# Mutations in a nanobody against a Cerasicoccus response regulator

The nanobody covers a largely helical surface of its target, a response regulator from Cerasicoccus, along with neighbouring loop residues. All structures and binding effects described here are computed rather than measured, and may be mistaken.

Target sequence: MSEIIVVDDDITMIRLVQLHLRRTKIKGHYFQNGAQCLHAATYLRPDLALLDYDLPDMKGTEIMAELRKLPGNENLPVLIFTARTSSELLPTIKGSGVSDVLTKPFSPTNLIRKIESLLPKE

Starting nanobody: EVQLVESGGGLVQPGGSLRLSCAASGYTGIPIINGWYRQAPGKGREFVAAIDSGGDTYYADSVKGRFTISRDNSKNTVYLQMNSLRAEDTAVYYCAALYEGPKPSYYWGQGTQVTVSS

Computed backbone of the complex, before any changes:
């Protein structure tokens, strides 16, 4: 069973992801800020991290850097989703070592497809 | 600068007990969470146990019921009581802590060797 971490300060987005993951064999762990995510990452072994870029305490890319310091997470797949589409910021995010980026708004079907494509093959 | 120093490792027979300590210096306050990881020869590090600032505890399935994590805040020290030790518990044990700081960051100790052999 694959496990993922999901971080977004928007509870509606968390509920949307949770709803669509219920139809899958993927277990989600949901957090609303970077500190909560990193706390849980101390004892979780996620297969992928789905991170909002703008969070109250950290940027999603900063969370990615800290997650990848943990043993077994050096190559953790990271999907960043963001409402930011500026010609300056989006290429910077894509160049930061993330596995993929989704801009908001996005379809739930596309989100699930991207998650499944990034998860380690069994 | 934050420094974590592990101690209490050693050689013990199967079924025996050890208590590991992790003393923190260079930071005033309680970390968001302290964790213990271990690395056996030829393997990657794996999670063992953790305790957060609120006192909630977390354990890997392989150690539940045998290991107990605790913290003494007056000494900035985290303990791992290891009972009913098995050969599979042989590893270098590492302490980790997540501190809030300007941004949340992990810090690691240097490790202490635990060897379980008959």
């Amino acid at each position: 069973m694959s496990e993922i971490i999901v971080v977004d300060d928007d509870i509606t987005m968390i509920r949307l992801v949770q709803l669509h993951l219920r139809r899958t064999k993927i277990k989600g762990h949901y957090f609303q800020n970077g500190a909560q995510c990193l706390h849980a990452a101390t004892y979780l072994r996620p297969d992928l991290a789905l991170l909002d870029y703008d969070l109250p305490d950290m940027k999603g890319t900063e969370i990615m850097a800290e997650l990848r310091k943990l043993p077994g997470n050096e190559n953790l797949p990271v999907l960043i989703f963001t409402a930011r589409t500026s010609s300056e910021l989006l290429p910077t995010i894509k160049g930061s070592g993330v596995s993929d980026v989704l801009t908001k708004p996005f379809s739930p079907t596309n989100l699930i497809r991207k998650i499944e494509s990034l998860l380690p093959k069994e | 600068e934050v420094q974590l120093v592990e101690s209490g490792g050693g050689l013990v027979q199967p079924g025996g007990s050890l208590r590991l300590s992790c003393a923190a210096s260079g930071y005033t306050g309680i970390p968001i969470i302290n964790g213990w990881y271990r690395q056996a020869p030829g393997k990657g590090r794996e999670f063992v146990a953790a305790i957060d600032s609120g006192g909630d505890t977390y354990y890997a399935d392989s150690v539940k019921g045998r290991f107990t994590i605790s913290r003494d805040n007056s000494k900035n020290t985290v303990y791992l009581q290891m009972n009913s030790l098995r050969a599979e518990d042989t590893a270098v044990y590492y302490c980790a802590a997540l501190y809030e700081g300007p941004k949340p960051s992990y810090y690691w100790g240097q490790g202490t060797q635990v060897t379980v052999s008959s």

Residues are numbered sequentially along each chain, without an antibody numbering scheme. The binder's CDR1 and CDR2 meet target His39 and Tyr43, its CDR3 spans target Leu38, Glu62, Glu66 and Leu70, and its framework touches target Pro71. Each variant is compared with the parent sequence, the best design up to that point.

## 1. Y106F

Judged against the parent sequence, Y106F confers improved predicted binding. In CDR3, Tyr106 lies against target Leu38 and Leu70 and hydrogen-bonds to Thr42 and the Leu38 backbone. Phenylalanine gives up those bonds, but keeps both leucine contacts and a backbone hydrogen bond to target Glu66, against which it now also rests. A nonpolar ring may suit this leucine-lined site better than one carrying a hydroxyl. Y106F is carried forward.

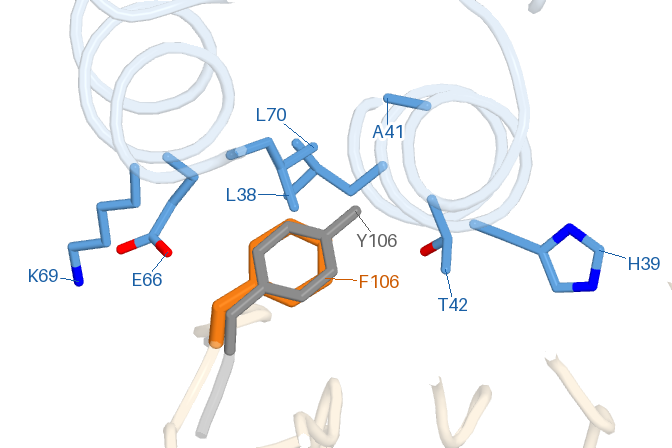
Y106F among target Leu38, Thr42, Glu66 and Leu70, with the old side chain gray, the new one orange and target residues blue. Throughout, dashed lines are the polar contacts of just the one model drawn; the text follows the consensus of the predictions, so the two can differ.

## 2. Y58G and E100Q

With Y58G and E100Q, predicted binding is essentially unaffected. Tyr58 in CDR2 covers target His39 and Tyr43, whereas glycine only grazes Tyr43. In CDR3, Glu100 has no stable contact and glutamine merely brushes target Ala35. Binder Ala50 gains contact with Tyr43, perhaps compensating, while binder Tyr37 loses its hydrogen bond to the target Thr42 backbone and binder Trp108 leaves target Leu70. The parent sequence stays.

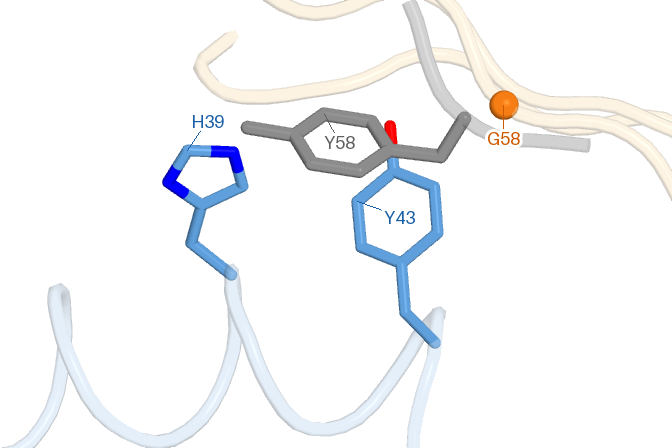
Y58G beside target His39 and Tyr43.

## 3. Y58K

With Y58K included, the binder is expected to underperform the parent sequence. Lysine retains contact with target Tyr43 but not His39. Because glycine is tolerated in the previous variant, the lost contact seems an incomplete explanation, and a positive charge may be unwelcome beside these rings.

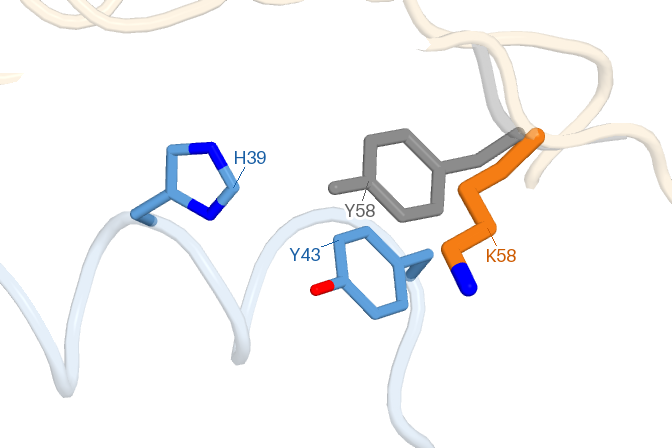
Y58K beside target His39 and Tyr43.

## 4. L98W

The complex bearing L98W is predicted to be far looser than that of the parent sequence. Leu98 in CDR3 makes a hydrophobic contact with target Leu38, while the tryptophan variant cannot be placed reliably on the target. The large indole probably lacks room against the helix.

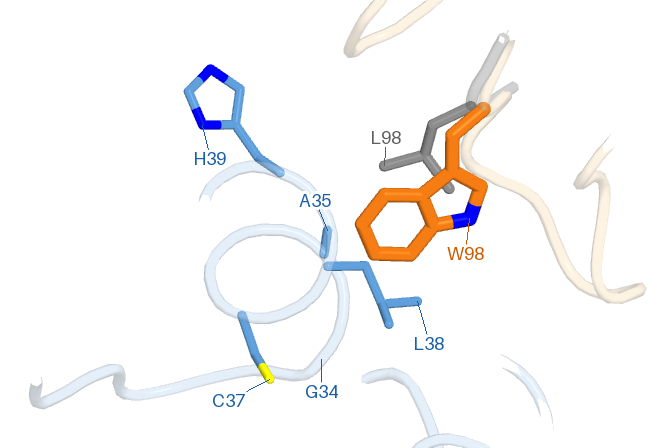
L98W laid onto the parent's pose, near target Ala35, Leu38 and His39.

## 5. D52V

Modelling indicates that D52V greatly weakens the interface. Asp52 in CDR2 lies against target His39 and hydrogen-bonds to it. Valine's side chain cannot make that bond, and no dependable binding mode emerges, suggesting that the carboxylate helps anchor the binder.

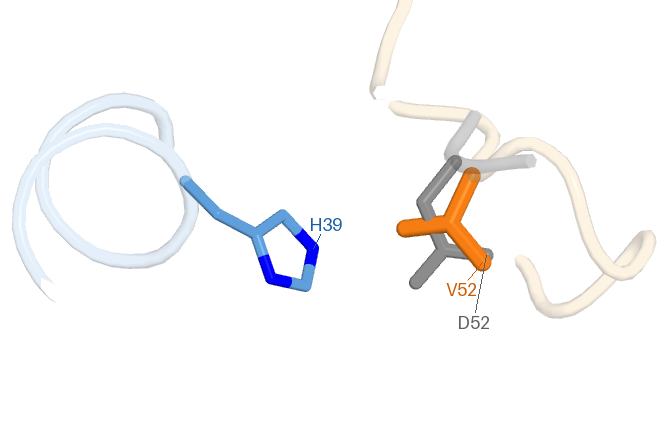
D52V next to target His39.

## 6. D52S and S105N

Relative to the parent sequence, D52S with S105N confers much diminished predicted binding, and the binder's position becomes uncertain. Serine is shorter than aspartate and uncharged, so it may be a poor partner for target His39. Ser105 in CDR3 only skims target Glu66 in the parent, and the effect of replacing it cannot be separated from that of D52S.

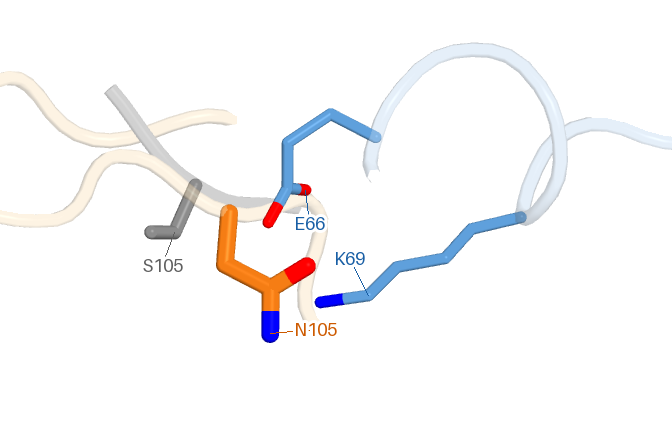
S105N laid onto the parent's pose, near target Glu66 and Lys69.

## 7. Y58W and P104K

For Y58W with P104K, predicted binding suffers. The binder adopts a different pose, with Trp58 against target Ile11 instead of His39 and Tyr43. Pro104 in CDR3 rests on target Ala35 and Met58, whereas lysine finds no lasting partner. Losing proline's rigidity and nonpolar contact could explain the shift, but this variant does not isolate either mutation.

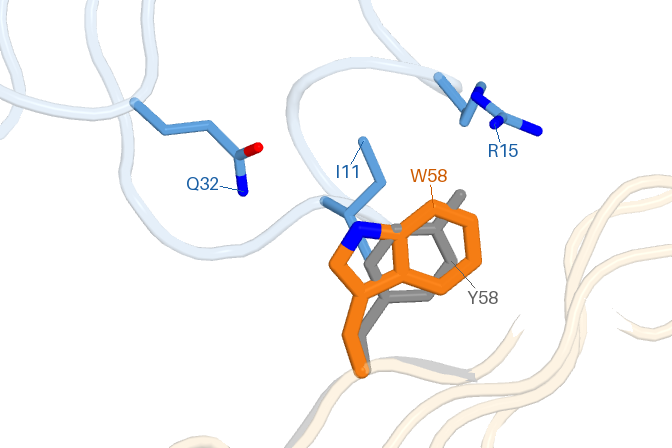
Y58W near target Ile11, Arg15 and Gln32, with the parent binder laid onto the new pose.

## 8. F106W

As long as F106W is present, the binder is predicted to fall far short of the parent sequence. Tryptophan keeps the contacts with target Glu66 and Leu70, including the backbone hydrogen bond, but loses Leu38. Binder Ile33 also parts from target Tyr43, so the larger ring may disturb how the whole binder sits.

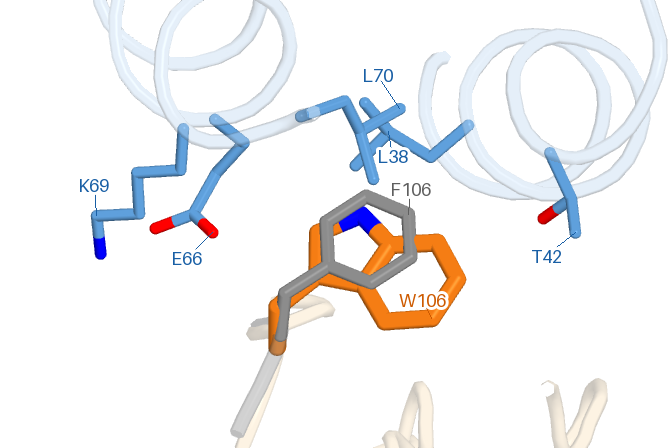
F106W among target Leu38, Thr42, Glu66 and Leu70.

## 9. Y58L and F106L

The modelled complex bearing Y58L and F106L is likely much looser than the parent's, and its arrangement is unresolved. Leucines replace the rings that meet target His39 and Tyr43 at one site, and Leu38, Glu66 and Leu70 at the other. Earlier variants suggest that position 106 is the more sensitive, although either mutation could contribute.

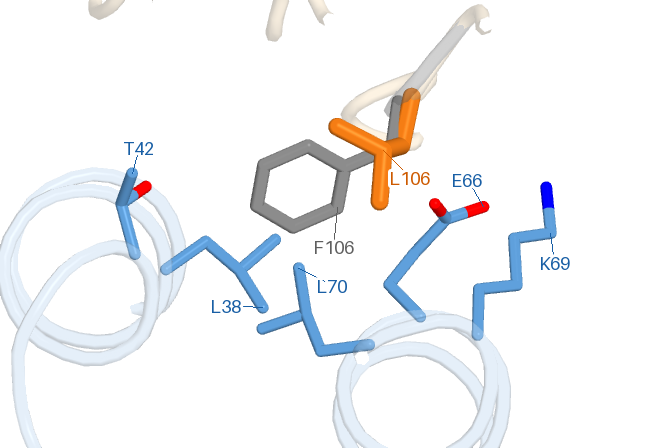
F106L laid onto the parent's pose, among target Leu38, Glu66 and Leu70.

## 10. F106T

The model indicates that F106T severely weakens the interface, leaving no trustworthy placement of the binder. Threonine is short and partly polar, and probably cannot bridge target Leu38 and Leu70 as phenylalanine does.

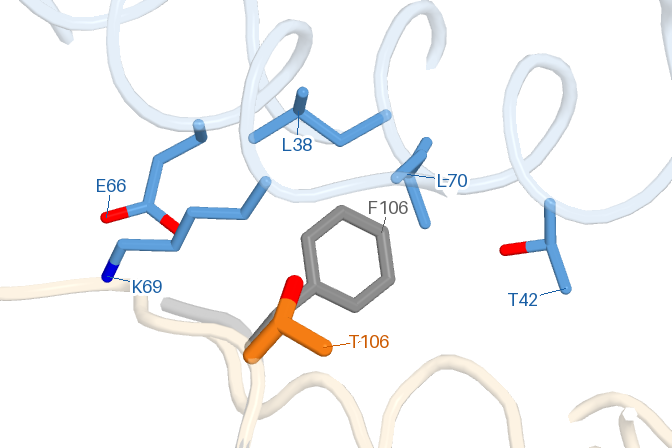
F106T laid onto the parent's pose, among target Leu38, Glu66 and Leu70.

## 11. F106H

Compared with the parent sequence, F106H confers diminished predicted binding. Histidine preserves phenylalanine's contacts with target Leu38, Glu66 and Leu70, and adds a hydrogen bond to Glu66. As with tyrosine, extra hydrogen bonding may not repay the cost of placing polar atoms near the leucines.

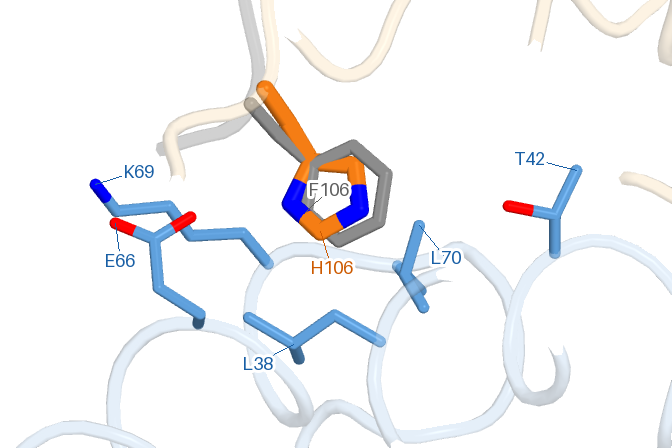
F106H among target Leu38, Glu66 and Leu70.

## 12. L98F and S105N

With L98F and S105N, computed binding suffers heavily, and no credible complex is obtained. Phenylalanine may crowd target Leu38, where Leu98 fits, in line with the tryptophan result. However, S105N, beside target Glu66, now appears in two much poorer variants and may share the responsibility.

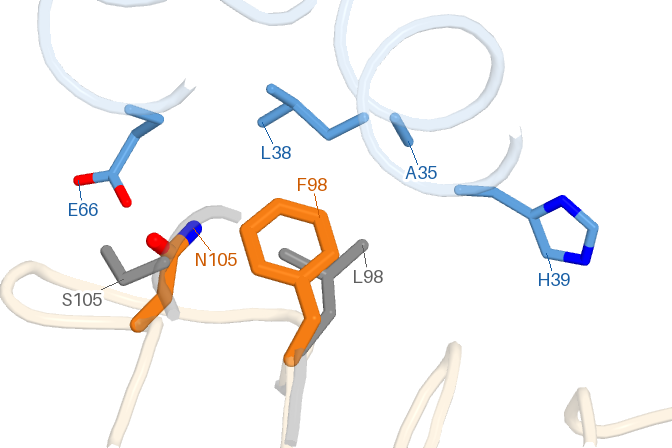
L98F and S105N laid onto the parent's pose, near target Ala35, Leu38, His39 and Glu66.

## 13. Y58W

Carrying Y58W alone, the binder is expected to track the parent sequence closely. Tryptophan covers target His39 and Tyr43 much as tyrosine does. This points to P104K, alone or in combination, as the cause of the decline in variant 7. The parent sequence is retained.

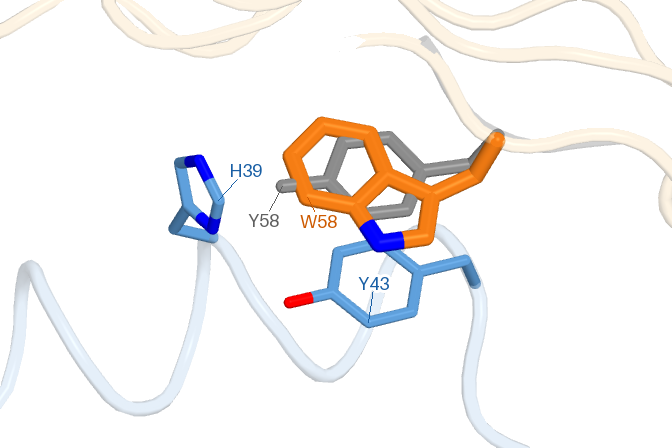
Y58W beside target His39 and Tyr43.

## 14. F106L

The complex bearing F106L alone is predicted to be far looser than the parent's, with no well-defined binding mode. This mutation is therefore enough to account for variant 9. Leucine is hydrophobic, so the site between target Leu38 and Leu70 appears also to need the reach and flat face of a ring.

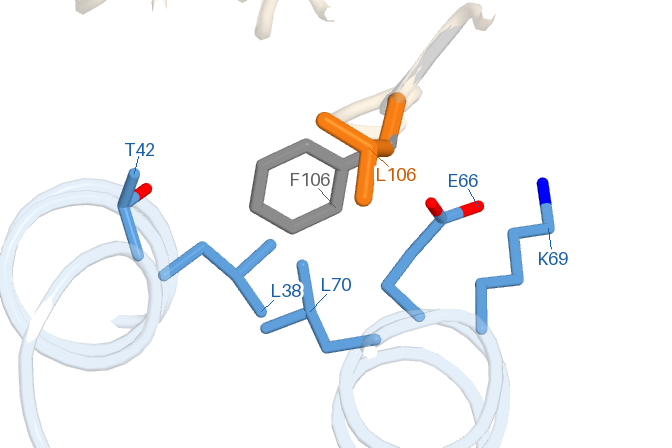
F106L laid onto the parent's pose, among target Leu38, Thr42, Glu66 and Leu70.

## 15. N34T and Y58G

Modelling indicates that N34T with Y58G strengthens the interface. Binder position 34, in CDR1, has no stable target contact before or after. As in variant 2, Gly58 only grazes target Tyr43, binder Ala50 meets that ring, and the Tyr37 hydrogen bond and Trp108 contact with target Leu70 disappear. In addition, binder Leu98 reaches target His39, and Phe106 gains a backbone hydrogen bond to target Lys69. Thr34 may help indirectly, but it is not tested alone. Both mutations are carried forward.

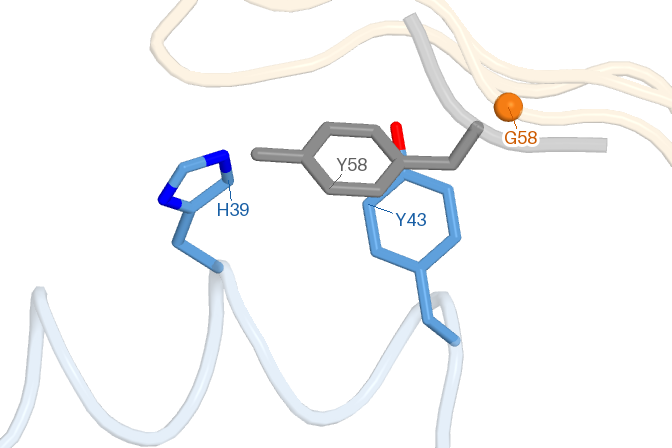
Y58G beside target His39 and Tyr43.

## 16. S53D and G101Y

Judged against the updated parent sequence, S53D with G101Y confers improved predicted binding. Neither position 53 in CDR2 nor position 101 in CDR3 holds a target contact before or after, so the contacts do not explain the gain. Both mutations are kept.

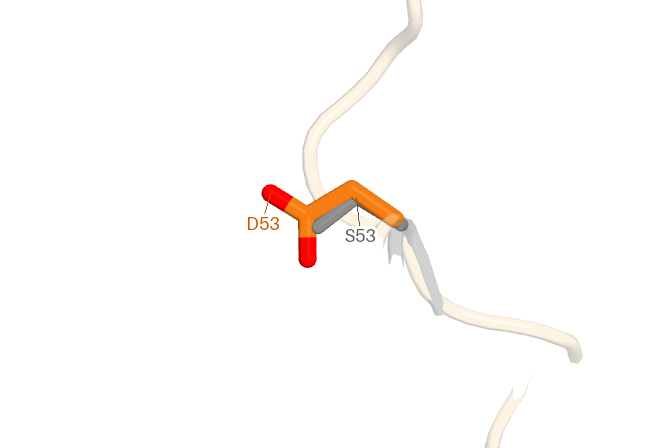
S53D, with no target residue close enough to be drawn.

## Final design and target preferences

The best design carries N34T, S53D, Y58G, G101Y and Y106F. It is predicted to bind far better than the starting nanobody, with a confidently modelled interface.

Final nanobody: EVQLVESGGGLVQPGGSLRLSCAASGYTGIPIITGWYRQAPGKGREFVAAIDDGGDTGYADSVKGRFTISRDNSKNTVYLQMNSLRAEDTAVYYCAALYEYPKPSFYWGQGTQVTVSS

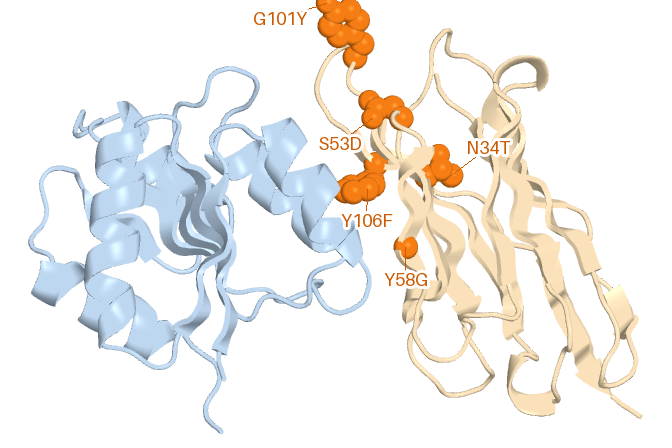
The final complex, with the target pale blue, the binder pale orange and side chains that differ from the start as orange spheres.

The predictions favor phenylalanine at binder position 106, between target Leu38 and Leu70, with backbone hydrogen bonds to Glu66 and Lys69. They also favor keeping Asp52 bonded to target His39, Leu98 against Leu38, and probably Pro104 against Ala35 and Met58. Binder Ile32, Ile33, Phe47 and Ala50 together cover target His39, Thr42 and Tyr43, Lys103 forms a salt bridge with target Glu62, and the framework meets target Pro71, although these binder residues are not varied here.

Position 58 accepts tyrosine or tryptophan, and glycine in the combinations tried. The predictions argue against lysine there, against replacing Asp52, against bulky rings at 98, and against larger, more polar or non-aromatic side chains at 106.